# Mutating a minibinder against arsenate reductase

The target was bacterial arsenate reductase: MRGMNTLATPSSSNAPVTVFGIPNCDTVKKARAWLTGQGVSHEFHDFKKLGVPVDQLPRWIAAIGWEPLLNRKGTTWRKLDEDSRAAVVGAVSASALMLAHPSVIKRPVVVWRDGRVTVGFDAASFSAHLP

The starting minibinder was: MKLTKRELEKKVLRKILRLAEGPGALEAIRRYLRKYRKVKFSKNKRKAIRFILRFKRNAERRAQ

Backbone model:
Amino acid sequence: MRGMNTLATPSSSNAPVTVFGIPNCDTVKKARAWLTGQGVSHEFHDFKKLGVPVDQLPRWIAAIGWEPLLNRKGTTWRKLDEDSRAAVVGAVSASALMLAHPSVIKRPVVVWRDGRVTVGFDAASFSAHLP
Amino acid sequence: MKLTKRELEKKVLRKILRLAEGPGALEAIRRYLRKYRKVKFSKNKRKAIRFILRFKRNAERRAQ
């Protein structure tokens, strides 16, 4: 019998699926119901209670970009004055705005078990992120 | 006429967002914020300000 490799490398992620957003948002409710219907457990991060996680935000932007993450069609964005909207021109200014006004972030943000990130709800897209 | 705290926070955030994208952003933001040293910003605005300052400090360190 050949010597065994003593370095066991775990091949699976034990991180939960995490859904970030606002619990009363229709799209968030749809995403969570879909996950539950597929038997996929998840943790939920409520922006209203916990704020935007400063340490997660760079991860989301690296994965999907800052422009897709901004909800430019939402009320919070549209209520900003024009100068404030014009000041958002990159990842840093977008991140600062998102921290200052969490409701400008598209919802939900989903961090999958393998670390991939999506924004919004689409059943086909979500199916592609399950194991 | 004095700005309300909410109006002041909007003005300050807008200026900081613009300064963050320009040259010498860290020094410019610090200089601007000295005028508001005694203002207690709301929690979310403080998070945004601290984020920009930390990001620009780290960018300066990488450039050295």
């Amino acid at each position: 019998m050949r010597g065994m490799n003593t370095l066991a490398t775990p091949s699976s992620s034990n991180a939960p699926v995490t859904v970030f957003g606002i619990p009363n948002c229709d799209t968030v409710k749809k995403a969570r119901a879909w996950l539950t219907g597929q038997g996929v457990s998840h943790e939920f991060h409520d922006f209203k209670k916990l704020g935007v996680p400063v340490d997660q935000l760079p991860r989301w932007i690296a994965a999907i970009g800052w422009e897709p993450l901004l909800n430019r069609k939402g009320t919070t964005w549209r209520k900003l004055d024009e100068d404030s909207r014009a000041a958002v021109v990159g990842a840093v200014s977008a991140s600062a705005l998102m921290l200052a006004h969490p409701s400008v972030i598209k919802r939900p943000v989903v961090v999958w078990r393998d670390g991939r990130v999506t924004v919004g709800f689409d059943a086909a897209s979500f199916s592609a992120h399950l194991p | 006429m004095k700005l309300t705290k909410r109006e002041l926070e909007k003005k300050v955030l807008r200026k900081i967002l613009r300064l963050a994208e320009g040259p010498g952003a860290l020094e410019a933001i610090r200089r601007y914020l000295r005028k508001y040293r005694k203002v207690k910003f709301s929690k979310n605005k403080r998070k945004a300000i601290r984020f920009i300052l930390r990001f620009k400090r780290n960018a300066e360190r990488r450039a050295q």

All structures and binding outcomes here came from computed models of the complex, and none was measured.

## Candidate 1: N44I

N44, on the binder's third helix, rested against the target's A100 and P102. Introduced into the starting design, which served as the reference, N44I was a major setback for predicted binding.

The complex could not be modelled with confidence, leaving the new contacts unknown. Isoleucine replaces a polar amide with a hydrocarbon that branches close to the backbone, and it may have fitted this spot poorly.

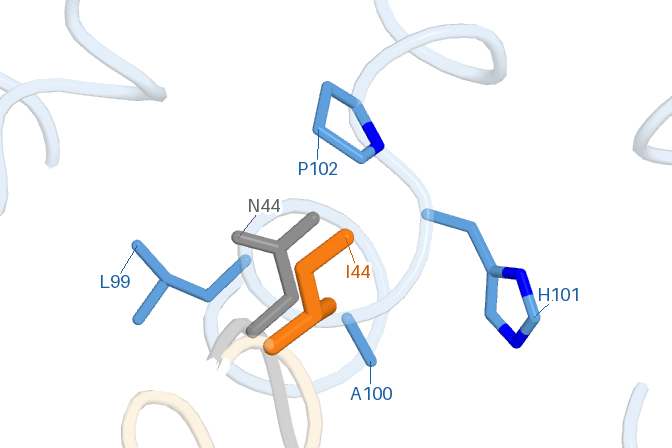
Binder mutation N44I, with the old side chain in gray, the new one in orange, and target residues L99, A100, H101 and P102 in blue. Dashes in these pictures mark polar contacts in a single prediction; the description keeps to bonds found in a majority of the models.

## Candidate 2: R54E

R54E reversed the charge of a third-helix binder residue that had no consistent contact with the target. Following the mutation, the complex was predicted to be about equally stable, and the reference was kept.

Glutamate found no lasting partner either, which probably explains why the charge mattered so little.

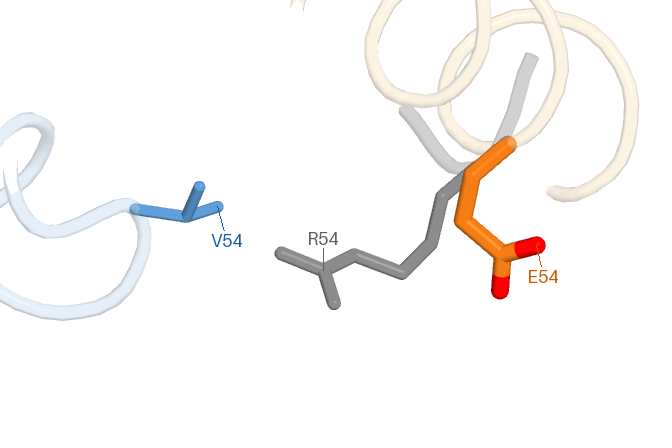
Binder mutation R54E, shown with the target's V54.

## Candidate 3: N44W

Tryptophan replaced the binder's N44, the asparagine lying against target residues A100 and P102. The N44W variant was a weaker predicted binder than the reference.

The large ring kept both partners and also reached the target's L50 and G51, but the binder's K45 lost its contact with A100. Making room for tryptophan may have disturbed the neighboring packing enough to outweigh the added reach.

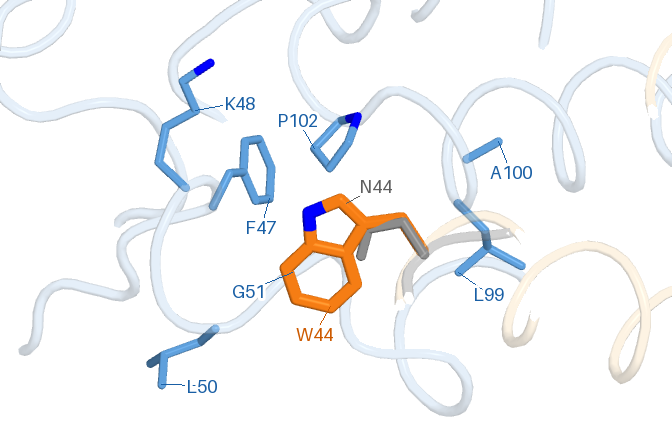
Binder mutation N44W among target residues including L50, G51, A100 and P102.

## Candidate 4: K47N

The binder's K47, on the third helix, formed a hydrogen bond to the backbone of V52 in a target loop. The takeaway for K47N was that predicted binding deteriorated.

Asparagine leaned on the target's V54, and the backbone bond disappeared. Although asparagine can donate hydrogen bonds, it is much shorter than lysine and probably could not span the gap.

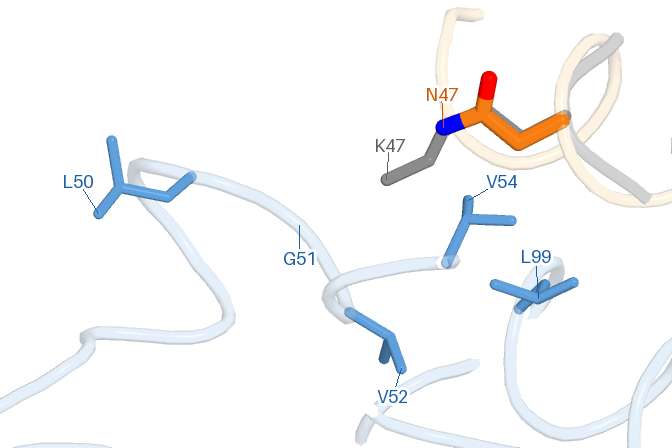
Binder mutation K47N with the target's V52, V54 and L99.

## Candidate 5: F51I

From the binder's third helix, F51 laid its ring against the target's V92, S95 and L99, a mostly nonpolar helical surface. As a variant of the reference, F51I was predicted to bind far more weakly.

No reliable arrangement of the two proteins emerged. Isoleucine is also hydrophobic, so the result suggested that the ring's shape and reach mattered as well as its oily character.

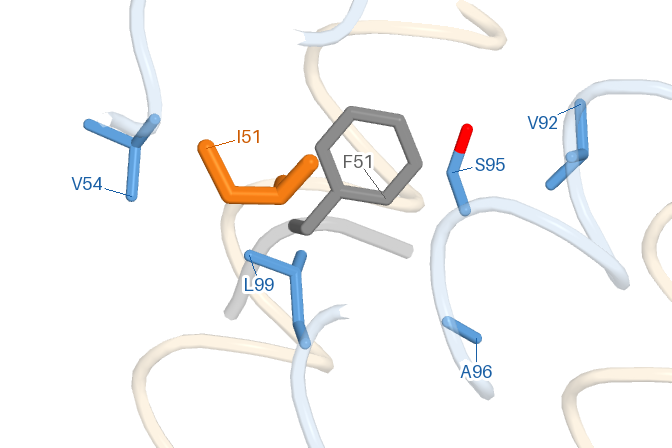
Binder mutation F51I with the target's V54, V92, S95 and L99.

## Candidate 6: L17R

L17, on the binder's first helix, nestled against the target's A87 and S93. Putting arginine in its place was a severe setback for modelled binding.

The binder's placement became too uncertain to assign contacts. A likely difficulty was fitting a long, charged side chain, which is costly to remove from water, into a space suited to leucine.

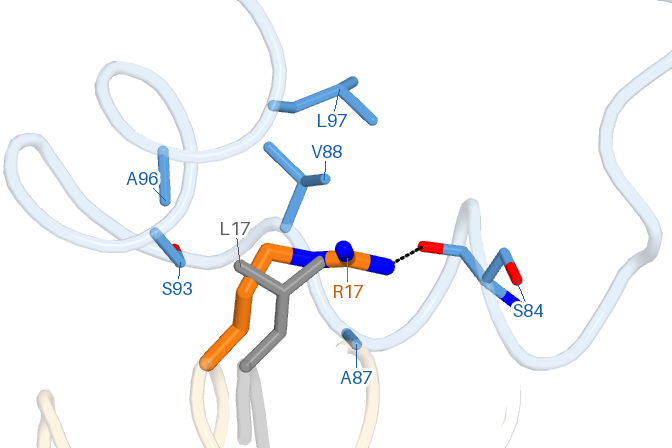
Binder mutation L17R with target residues including A87, S93, A96 and L97.

## Candidate 7: L13V

The binder's L13, also on the first helix, only grazed the target's A100 and H101. Following L13V, the complex was predicted to be much less stable.

Valine just brushed A100. Elsewhere, binder residues R14 and R18 gained packing against target residues D81 and D83, respectively, and the binder's K45 gained a hydrogen bond to the A100 backbone. These gains did not explain the decline. Valine's shorter reach or lower preference for helices may have contributed.

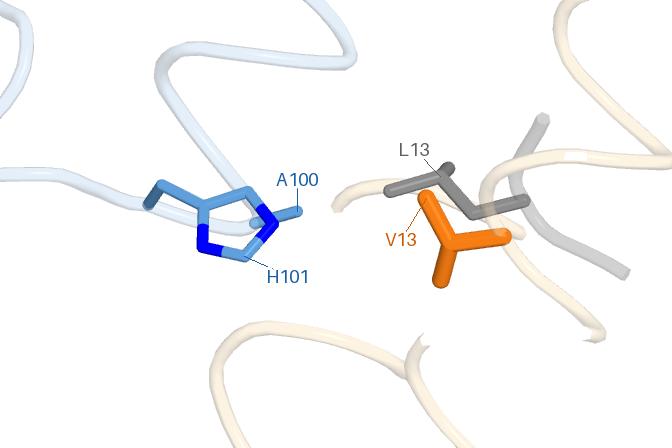
Binder mutation L13V with the target's A100 and H101.

## Candidate 8: A59S

A59 sat toward the end of the binder's third helix, without a regular partner on the target. The A59S variant was essentially no different from the reference in predicted binding and was not carried forward.

Serine likewise stayed out of the interface, so its hydroxyl presumably had nothing on the target to engage.

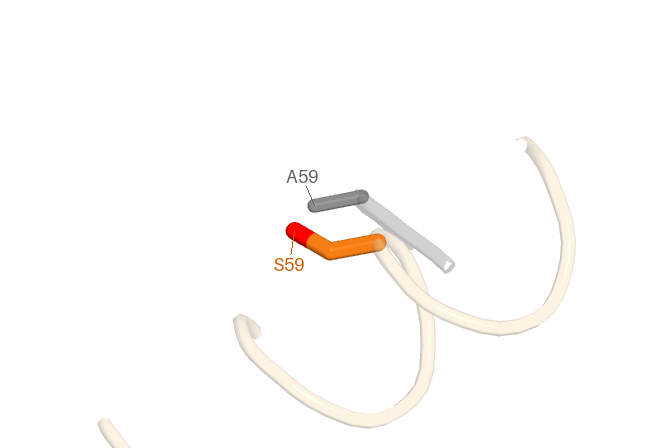
Binder mutation A59S, with no target residue near enough to be drawn.

## Candidate 9: K47Y

Tyrosine replaced the binder's K47, which had hydrogen-bonded to the backbone of the target's V52. The upshot for K47Y was that computed binding deteriorated sharply.

The model gave no trustworthy placement of the binder. Tyrosine carries its hydroxyl on a rigid ring and probably could not approach the loop as flexible lysine did.

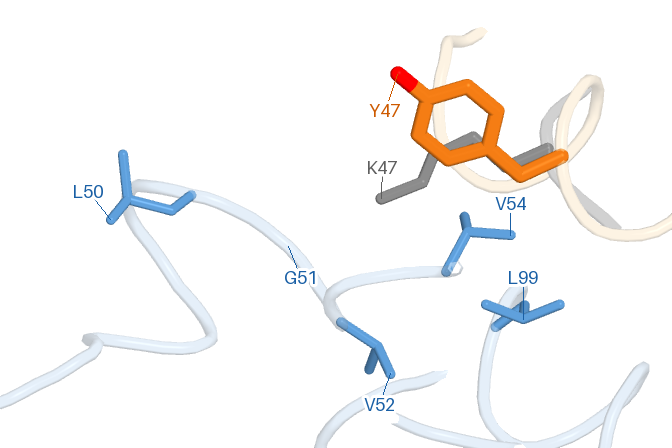
Binder mutation K47Y with the target's L50, G51, V52, V54 and L99.

## Candidate 10: F51G

F51G removed the binder side chain that had covered the target's V92, S95 and L99. Compared with the reference, this variant was a weaker predicted binder.

Glycine made only glancing contact with the target's V54 and L99, and the interface shifted. The binder's L17 gained target partners A96 and L97, and its E21 bonded to the backbone of the target's G90. Meanwhile, binder residues N44 and K45 lost the target's A100, and K47 lost its bond to the target's V52. The first-helix gains may have cushioned the loss of the ring, making glycine less damaging than isoleucine.

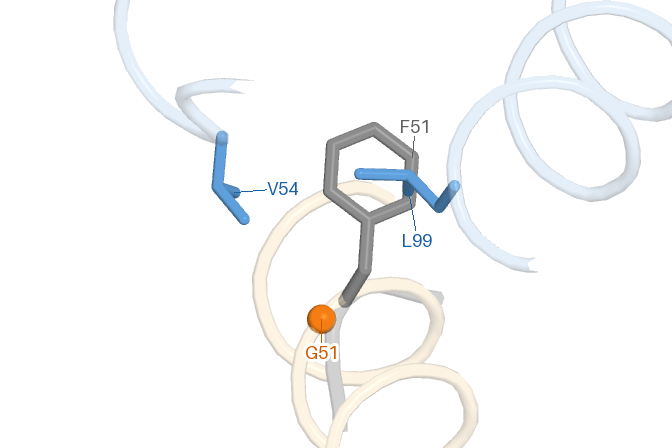
Binder mutation F51G with the target's V54 and L99, the old binder superimposed on the new pose.

## Candidate 11: F55V

The binder's F55, a helical turn beyond F51, pressed against the target's V92. Introduced into this binder, F55V was an improvement for predicted binding, and the variant became the reference.

Valine scarcely reached V92, so direct contact did not account for the gain. One possibility is that removing a bulky ring let the rest of the helix settle more comfortably.

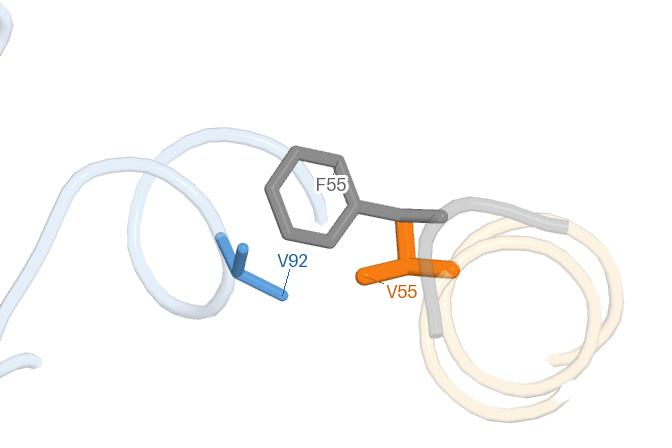
Binder mutation F55V with the target's V92.

## Candidate 12: N44D

In the reference, now carrying F55V, the binder's N44 still touched the target's A100 and P102. Following N44D, the modelled complex was less stable.

Aspartate kept A100 but lost P102. Since it is nearly the same shape as asparagine, the negative charge or the loss of the amide's hydrogen-bond donor was the likelier cause.

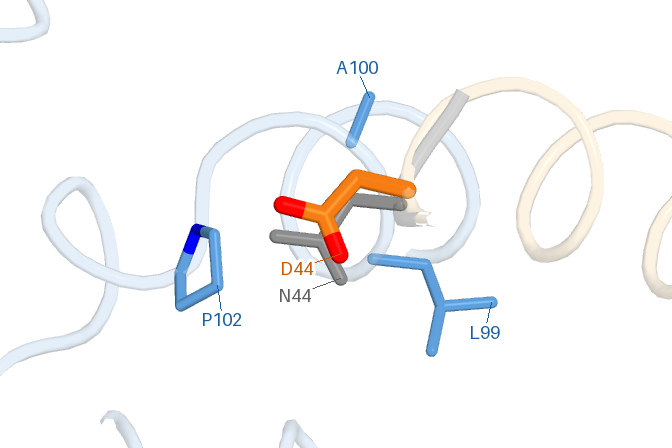
Binder mutation N44D with the target's L99, A100 and P102.

## Candidate 13: E21W

E21, on the binder's first helix, lay against V89 in a target loop. The E21W variant was expected to be a far weaker binder than the reference.

No dependable bound structure was obtained. Tryptophan may have been too bulky, and it lacks the carboxylate that had let E21 hydrogen-bond to the target's S93 in the starting design.

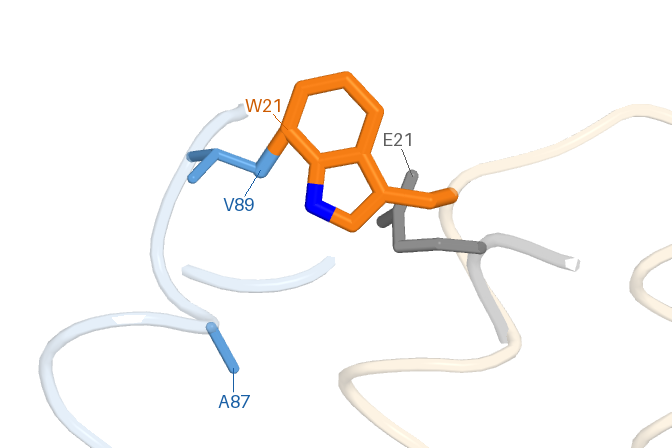
Binder mutation E21W with the target's A87 and V89.

## Candidate 14: K47Y on the F55V background

The binder's K47 had retained its hydrogen bond to the target's V52 backbone after F55V. The takeaway for K47Y in this setting was that predicted binding declined.

This time the tyrosine could be placed, and it merely skimmed the target's L99, with no bond to V52. That supported the idea that lysine's reach to the backbone was hard to replace.

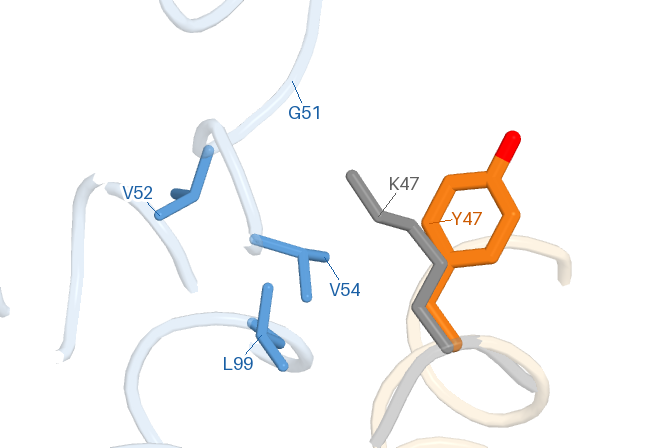
Binder mutation K47Y with the target's G51, V52, V54 and L99.

## Candidate 15: F51L

In the current reference, the binder's F51 contacted the target's V92, S95, A96 and L99. As a variant of that design, F51L was a much weaker predicted binder.

The bound arrangement was left unresolved. Leucine is comfortable in helices, so its poor showing, alongside those of isoleucine and glycine, pointed toward a preference for phenylalanine's broad, flat face.

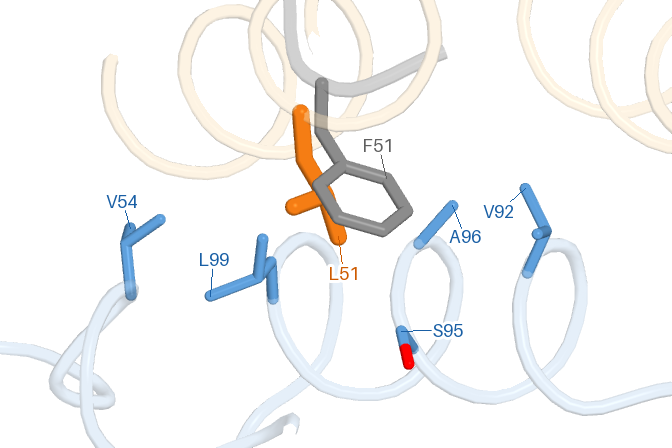
Binder mutation F51L with the target's V92, S95, A96 and L99.

## Candidate 16: A48M

A48, on the binder's third helix, tucked its methyl group against the target's A96 and A100. Introducing A48M was a large setback for predicted binding.

Methionine touched the same alanines, but the binder's K47 lost its hydrogen bond to the target's V52. The longer side chain may have acted as a wedge where the helices needed to lie close together.

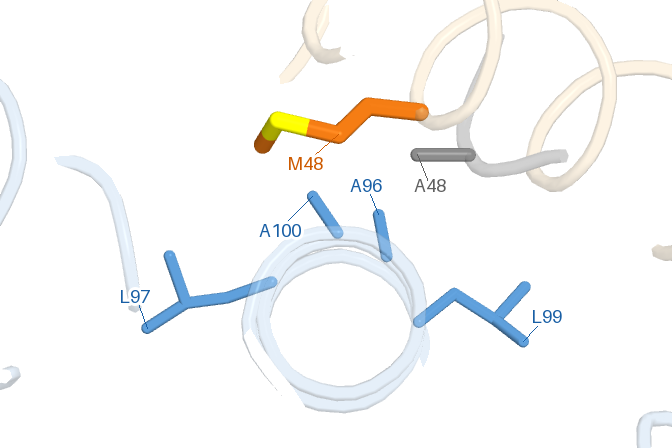
Binder mutation A48M with the target's A96, L97, L99 and A100.

## Candidate 17: A48V

Valine replaced the binder's A48, opposite the target's A96 and A100. Following this mutation, the complex was computed to be far less stable.

The prediction was too uncertain to show valine's contacts. Together with the methionine result, it suggested that this position had little room for anything larger than alanine.

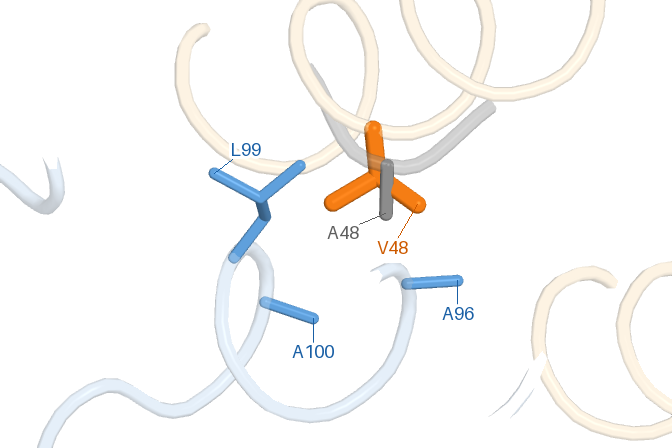
Binder mutation A48V with the target's A96, L99 and A100.

## Candidate 18: E21M

E21M exchanged the binder glutamate resting on the target's V89 for a flexible, nonpolar side chain. This variant was predicted to bind much more weakly than the reference.

As with tryptophan, the binder could not be positioned reliably. Methionine is much closer to glutamate in size, so the missing carboxylate seemed a better shared explanation than bulk alone.

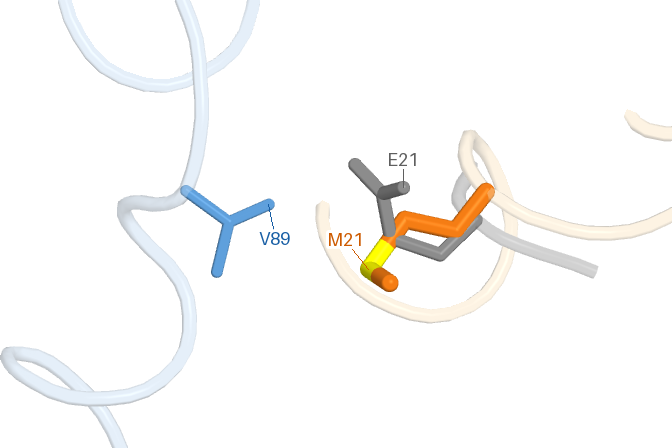
Binder mutation E21M with the target's V89.

## Candidate 19: L13F

The binder's L13 made only faint contact with the target's A100 and H101 from the first helix. The takeaway for L13F was that predicted binding improved greatly, and this variant became the reference.

Phenylalanine settled against A100, which leucine had hardly reached. The longer ring probably filled a gap at the interface, consistent with the decline when the shorter valine stood here.

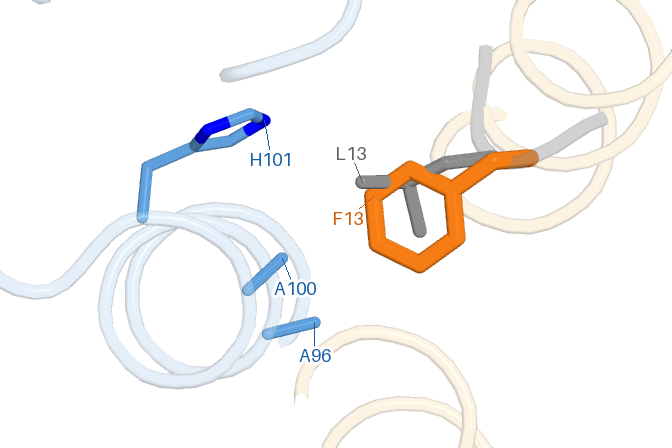
Binder mutation L13F with the target's A96, A100 and H101.

## The resulting design

The best design combined F55V and L13F and was predicted to bind far better than the start, with a confidently modelled interface.

Its sequence was: MKLTKRELEKKVFRKILRLAEGPGALEAIRRYLRKYRKVKFSKNKRKAIRFILRVKRNAERRAQ

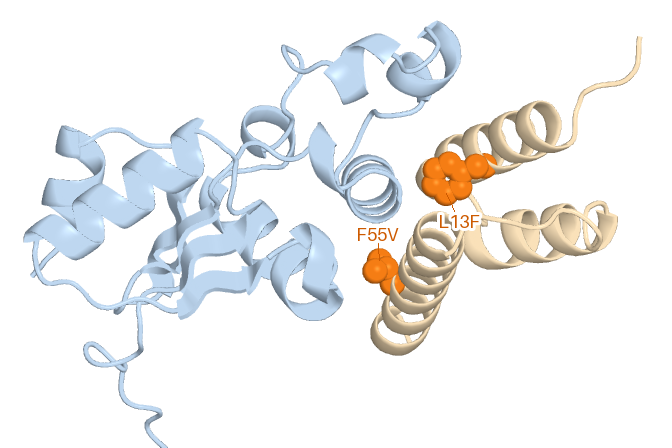
The whole final complex, with the target in pale blue, the binder in pale orange, and the mutated binder side chains F13 and V55 as orange spheres.

## What this target wants from a binder

The predictions favored close nonpolar packing on the target helix running through V92, A96, L99 and A100, with polar contacts on either side.

On the binder's first helix, that meant phenylalanine at 13 to reach the target's A100, and leucine at 17 against the target's A87, which the binder's R18 also touched. Glutamate was preferred at 21, where it ended up hydrogen-bonding to the target's S93 side chain and G90 and S93 backbones. The binder's R14 formed a salt bridge with the target's D81, though no substitute was tested.

On the binder's third helix, the models favored a small neutral amide at 44, lysine at 47 to reach the target's V52 backbone, and alanine at 48 against the target's A96. Phenylalanine suited position 51, lying across the target's V54, S95 and L99. Valine did better than phenylalanine at 55, while the binder's I52 and K56, neither of them varied, covered the target's V92.

The binder changes to avoid, according to the predictions, were a shorter side chain at 13, arginine at 17, hydrophobic replacements at 21 or 44, an acid at 44, added bulk at 48, and loss of K47 or the F51 ring. The mutations tried at binder positions 54 and 59, outside the contact surface, made little predicted difference.